The binder covered a patch on the Fis family transcriptional regulator from Acidovorax where β-strands and their connecting loop lie beside a helix. This surface offered hydrophobic side chains, several lysines, an arginine and the exposed backbone of a strand.

Target sequence: MADLTLERLRELLHYDPETGIFTRLIGVRGAAAGRQAGALDSYGYLRMSIDSKRYKNHRVAWFYVHGKWPAMMLDHINQVKTDNRIANLREVTASENVQNTSLMANNTSGYRGVTWSKKKQRWKAQIAVNQKRIVLGHFDTAEGAFMAYAKAANAIHTHNPNAAVVP

Starting minibinder, 72 residues: SEHRRRELRYLGRVVRRLLVAFFPDIDEDLVDSLMDETRGQPLEEEIPARGGEVTLPELRAAIERKARELAQ

Co-folded model of the target and the binder:
Amino acid sequence: MADLTLERLRELLHYDPETGIFTRLIGVRGAAAGRQAGALDSYGYLRMSIDSKRYKNHRVAWFYVHGKWPAMMLDHINQVKTDNRIANLREVTASENVQNTSLMANNTSGYRGVTWSKKKQRWKAQIAVNQKRIVLGHFDTAEGAFMAYAKAANAIHTHNPNAAVVP
Amino acid sequence: SEHRRRELRYLGRVVRRLLVAFFPDIDEDLVDSLMDETRGQPLEEEIPARGGEVTLPELRAAIERKARELAQ
Repeated sequence: MADLTLERLRELLHYDPETGIFTRLIGVRGAAAGRQAGALDSYGYLRMSIDSKRYKNHRVAWFYVHGKWPAMMLDHINQVKTDNRIANLREVTASENVQNTSLMANNTSGYRGVTWSKKKQRWKAQIAVNQKRIVLGHFDTAEGAFMAYAKAANAIHTHNPNAAVVP
Repeated sequence: SEHRRRELRYLGRVVRRLLVAFFPDIDEDLVDSLMDETRGQPLEEEIPARGGEVTLPELRAAIERKARELAQ
């Protein structure tokens, strides 16, 4: 299949950088024009179909604004995976990626709430509440799992979760 | 007991905040209504005793299922 072009993307969808919301300009099977595009995946990211291919909303937002796909993974600065405002997205540098890999290899006690799941071969994030464990998700990196933990810890406190600082 | 009721109410508040934070499309009025009426009792049944674990999607499903039961 041909790669998605910026021109094609802008024909099909409108992105509002201040809200982070995609709105369909042209209806497709199962999704009318004027509707917000995106549904949660099992890891809490929004995803949508464009020309029969599945994309993560935050990566499409980056492409829409910058005219090029992110070269690396994107972070949500406030750790809210559904907050896809362009100001809330940051590309993880190559140095950060290498550093994160080394930390995972050497540190079994590095991040609160994060453990390696042998069964899933992924990092598990969990938080304890009244001696009960709530699994927040499974992630490709220990840092991603910790970001979920930090989001959960911030949400449990009385602080405004939208004011959370990136760890 | 009063201690148990307070513990369940706290658990309910925490789960509510987690569900809202991790599921922006969740029906907050539904979650609030259930937490007020049951004081967290359905969550106790879905969350294993010490040493066990439950996922956020499982908690969401349990909340939504219980809300349907109470609406009948």

All structures and changes in binding described here were computed, not measured.

At the start, the binder's first helix laid Val14, Leu18 and Phe22 across the target's strands and helix. A binder loop, Gly51 to Thr55, ran alongside target Arg133 to Val135, and Leu56 continued that contact from the fourth helix. Each variant was made from the best design so far, the incumbent, and compared with it.

P48V replaced a proline in the binder's third helix that only grazed target Lys132. The mutation was predicted to be beneficial and was carried forward. Val48 had no lasting contact with the target, but binder Glu44 now lay against Lys132 and formed a salt bridge with it, while binder Leu11 lost touch with that lysine. Removing the proline may have regularized the helix and repositioned Glu44.

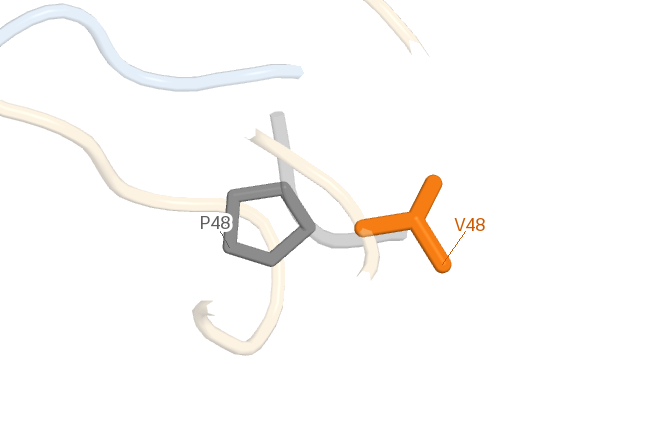
P48V, with no target residue near enough to draw; close-ups show the old side chain in gray, the new one in orange and any target residues in blue. Only one of the repeated predictions is pictured each time, with dashes for its possible hydrogen bonds; some don't hold up in repeat predictions, and the text doesn't count them.

Q41E put a negative charge on the third helix, where the glutamine made no consistent target contact. It was predicted to be neutral, and the incumbent stood. Glu41 did not engage the target either, so its charge was probably too remote from the basic residues to matter.

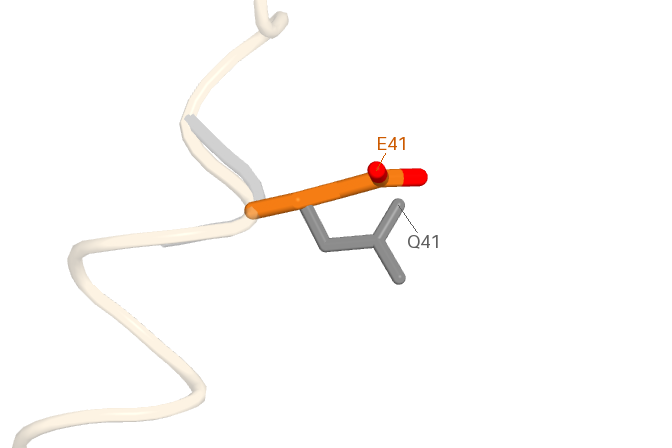
Q41E, with the old binder superposed on the new pose and no target residue within drawing range.

A49R exchanged a small third-helix residue, also out of steady contact, for a long, basic one. Predicted affinity was lower. Arg49 found no partner, and contacts lapsed elsewhere: the backbone hydrogen bond between binder Glu7 and target Asn130, and the packing of binder Glu44 and Leu59 against target Lys132 and Ile134, respectively. The effect appeared indirect, with no clear cause at position 49 itself.

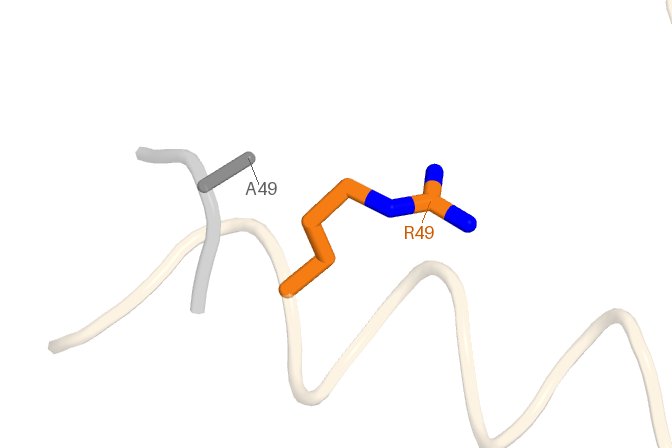
A49R, with the old binder superposed on the new pose and no target residue nearby.

L56F enlarged the binder leucine that rested on target Ile134 and Leu136 and shared a backbone hydrogen bond with Val135. The calculation strongly disfavored it. No reliable bound arrangement emerged, so new contacts could not be assigned. A rigid aromatic ring may not have fitted where the backbone had to approach the strand so closely.

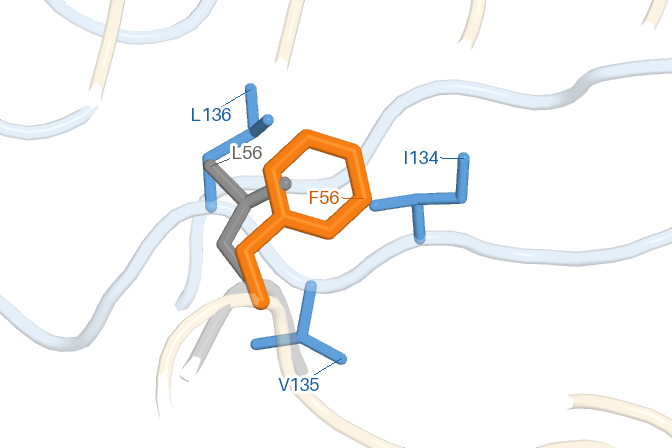
L56F placed on the earlier pose, beside target Ile134, Val135 and Leu136.

L11Y altered a first-helix leucine that touched target Val129. It was predicted to impair binding. Tyr11 retained Val129 and also reached target Lys132 and Ile134, but binder Glu44 lost both its packing and its salt bridge with Lys132. The added surface seemingly came at the expense of a more useful charge pair.

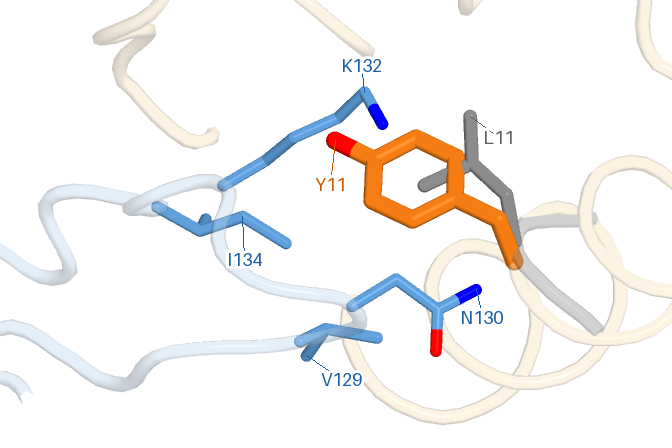
L11Y in the new pose, with target Val129, Asn130, Lys132 and Ile134.

V54W changed the binder loop residue whose backbone was hydrogen-bonded to those of target Arg133 and Val135. The mutation was predicted to be deleterious. Trp54 preserved these bonds, but binder Gly52 lost its backbone bond to Arg133, and Glu44 disengaged from target Lys132. Compact, β-branched valine favors an extended backbone and may have supported the loop better.

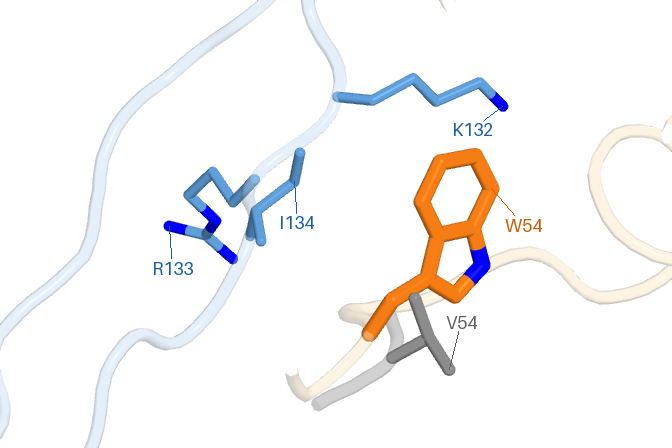
V54W in the new pose, with target Lys132, Arg133 and Ile134.

L18E put an acid in place of the first-helix leucine nestled among target Ile134, Ala152 and Ile156. Predicted affinity was far lower. The complex could not be modelled with confidence, plausibly because a carboxylate would have to shed its water in a hydrophobic patch that offered no compensating charge.

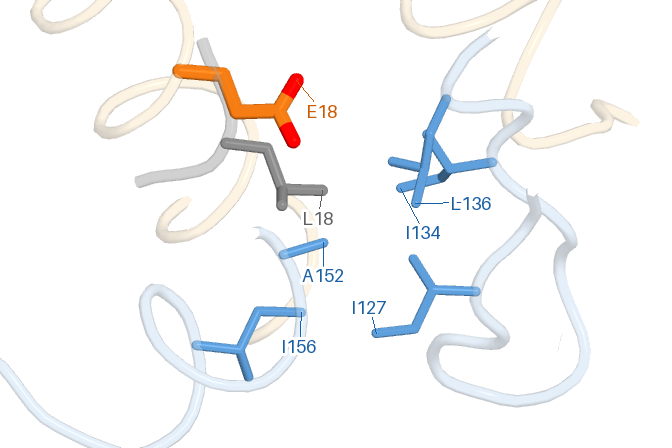
L18E placed on the earlier pose, among target Ile127, Ile134, Leu136, Ala152 and Ile156.

E53M removed the charge from a binder loop residue that, in the incumbent, formed salt bridges with target Lys124 and Arg133 and lay against Arg133 and Val135. It was predicted to be harmful. Met53 kept the packing but could form neither salt bridge, which suggested that the charge contributed something shape alone could not.

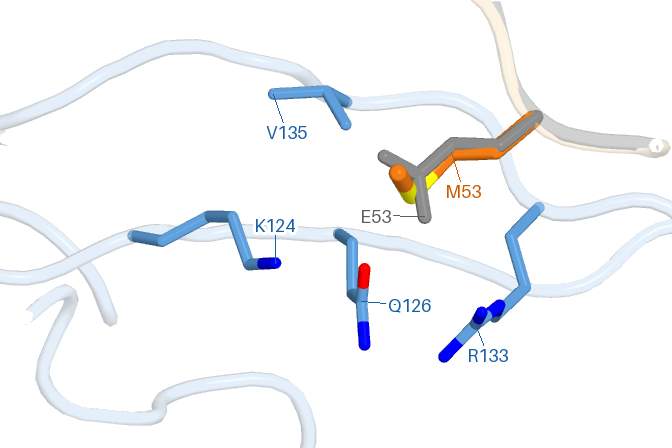
E53M in the new pose, with target Lys124, Gln126, Arg133 and Val135.

Y10Q swapped a first-helix aromatic ring, then leaning on target Val129, for a smaller polar side chain. The change was predicted to be harmless but brought no gain and was not kept. Gln10 merely brushed target Asn130, so the ring's contact was probably dispensable.

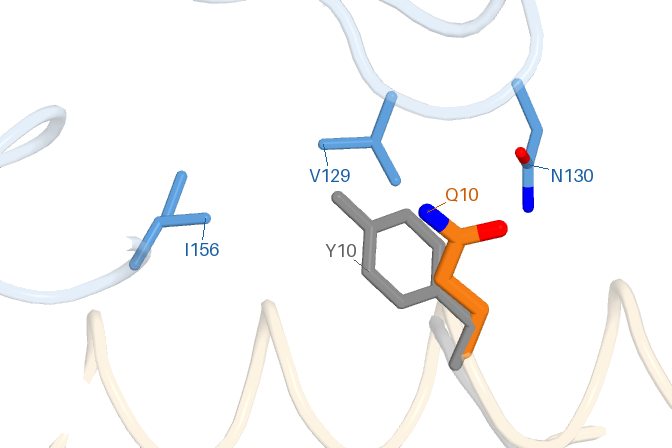
Y10Q, with target Val129, Asn130 and Ile156.

M35P introduced proline into a binder loop, where methionine had no persistent target contact. It was predicted to improve binding, and P48V+M35P became the incumbent. Pro35 stayed off the target, but the interface adjusted. Binder Glu7 traded its backbone hydrogen bond with target Asn130 for a salt bridge with Lys132, and binder Leu43 settled against that lysine too. Binder Leu11 moved from target Val129 to Asn130, and Leu18 lost contact with target Ile134. A stiffer loop may have changed how the helices gathered around Lys132.

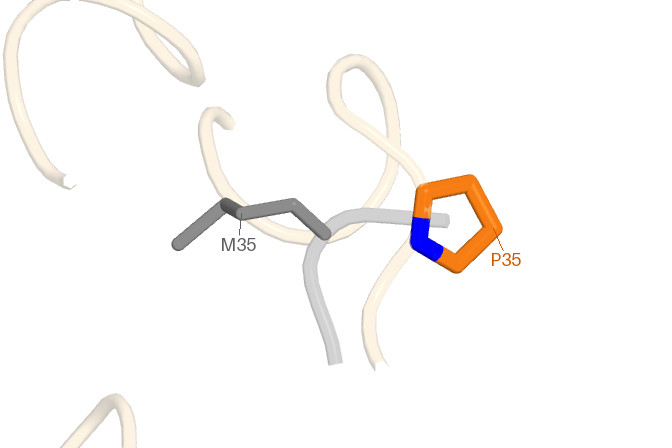
M35P, with no target residue close enough to show.

L43G stripped away the third-helix side chain that now touched target Lys132 and Ile134. It was predicted to be strongly deleterious. Gly43 made no stable contact, and the binder shifted: Glu7 lost its salt bridge to Lys132, and Glu44 its packing there. Binder Leu11 returned from target Asn130 to Val129, and Gly52 gained a backbone bond to target Arg133, without making up the loss. Both the missing hydrophobic surface and glycine's weak helix propensity could have contributed.

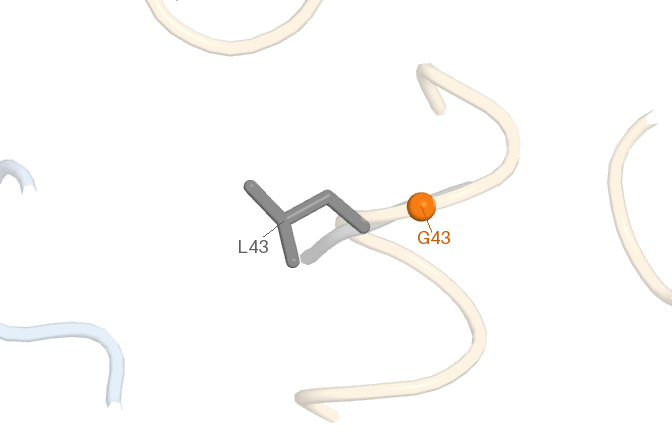
L43G, with the old binder superposed on the new pose and no target residue near enough to draw.

V54E placed a charge at the binder position paired through its backbone with target Arg133 and Val135. Predicted affinity fell sharply, and the model gave no dependable placement for the binder. Although the neighboring target surface was basic, glutamate may have supported the strand-like loop less well than valine did.

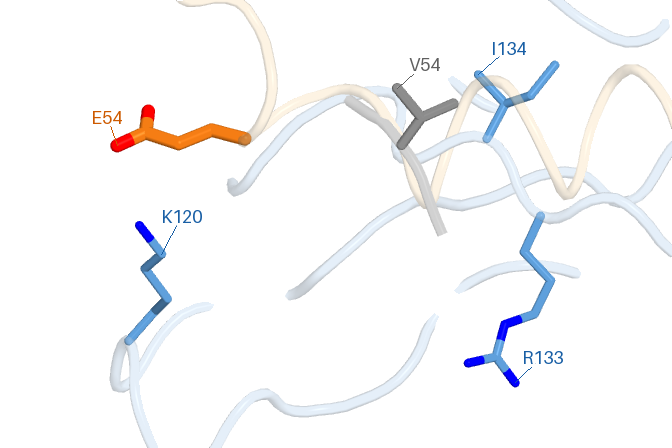
V54E placed on the earlier pose, with target Lys120, Arg133 and Ile134.

F22I shortened the first-helix residue that spanned Ala148, Lys151 and Ala152 on the target's helix. The variant was disfavored by the calculation. Ile22 reached only Lys151, while binder Tyr10 and Leu56 lost their respective contacts with target Val129 and Leu136. The small alanines probably left room that a broad ring filled better.

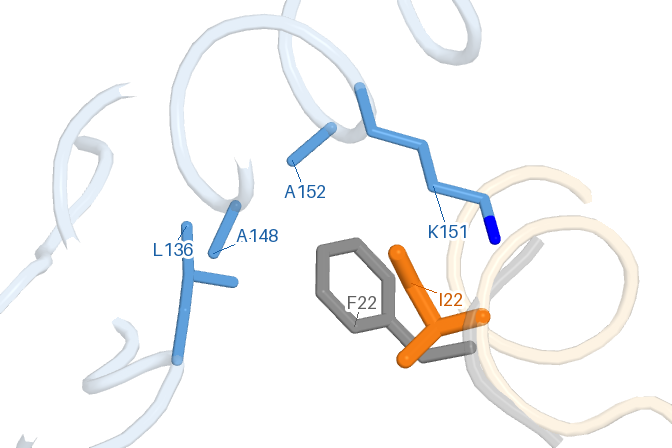
F22I, with target Leu136, Ala148, Lys151 and Ala152.

A49K brought lysine to the third-helix alanine that lacked a steady target contact. It was predicted to be neutral and was not carried forward. Lys49 likewise stayed free of the target. Positive charge alone therefore seemed unlikely to explain the arginine result, although the two were tested on different incumbents.

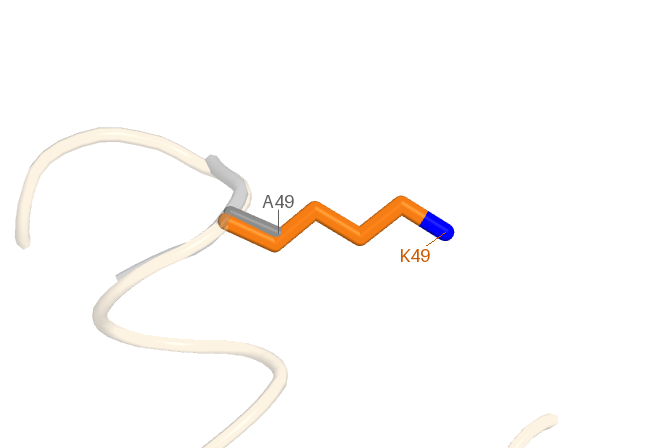
A49K, with no target residue within drawing range.

T55I replaced the binder loop threonine that sat against target Val135. It was predicted to impair binding severely, and no trustworthy complex was obtained. The old contact did not explain this. Since Thr55 directly preceded the fourth helix, its hydroxyl may have capped that helix, which isoleucine cannot do.

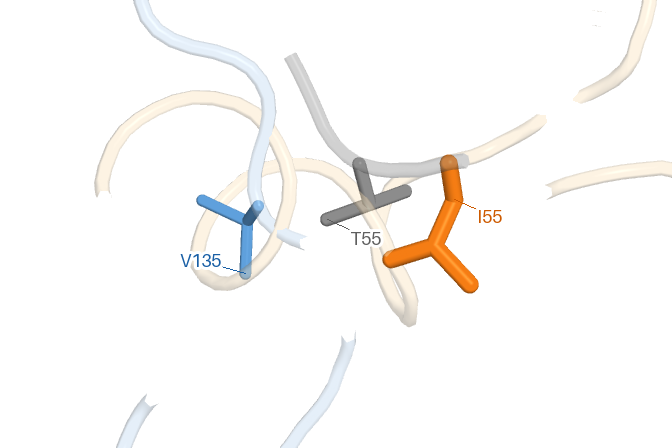
T55I placed on the earlier pose, beside target Val135.

V54Y substituted tyrosine for the binder valine whose backbone bonded to target Arg133 and Val135. The mutation was predicted to be very harmful. Tyr54 maintained those bonds, but binder Glu44 lost its salt bridge with target Lys132, and Glu53 no longer packed against Arg133. As with tryptophan and glutamate, the replacement may have disturbed a loop geometry that suited valine.

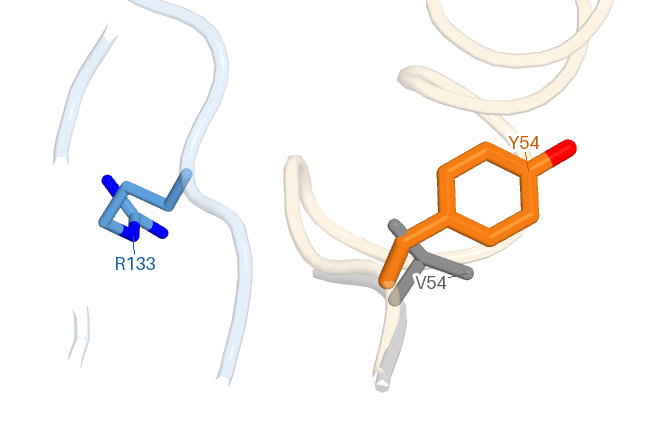
V54Y in the new pose, beside target Arg133.

The best design overall was P48V+M35P. Its interface was confidently modelled, and the calculation favored it over the start by a large margin.

Final sequence: SEHRRRELRYLGRVVRRLLVAFFPDIDEDLVDSLPDETRGQPLEEEIVARGGEVTLPELRAAIERKARELAQ

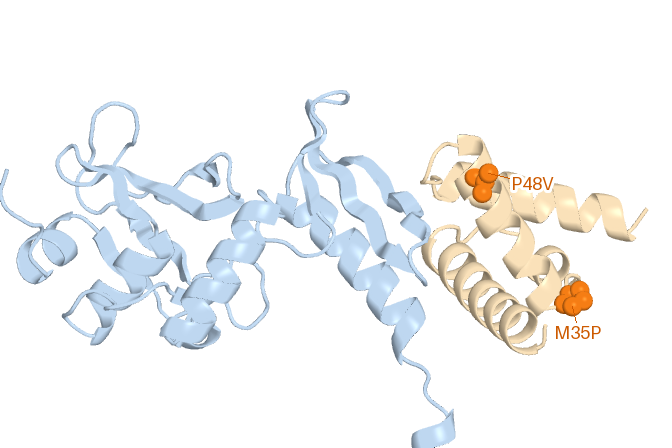
The final complex, with the target in pale blue, the binder in pale orange, and binder Pro35 and Val48 as orange spheres.

Against this target, the predictions favored well-fitted hydrophobic side chains on the binder: Leu18 against target Ala152 and Ile156, aromatic Phe22 over the target helix, and Leu43 and Leu56 around target Ile134. They also favored acids facing the basic residues, with binder Glu7 and Glu44 at target Lys132 and binder Glu53 at target Lys124 and Arg133. The binder loop that paired with the target strand fared best with Val54 and Thr55 intact, while Pro35 and Val48 appeared to help indirectly by positioning other residues. The calculations argued against a charge at binder position 18, aromatic bulk at 11, 54 or 56, an acid at 54, isoleucine at 55, smaller side chains at 22 or 43, and loss of the charge at 53.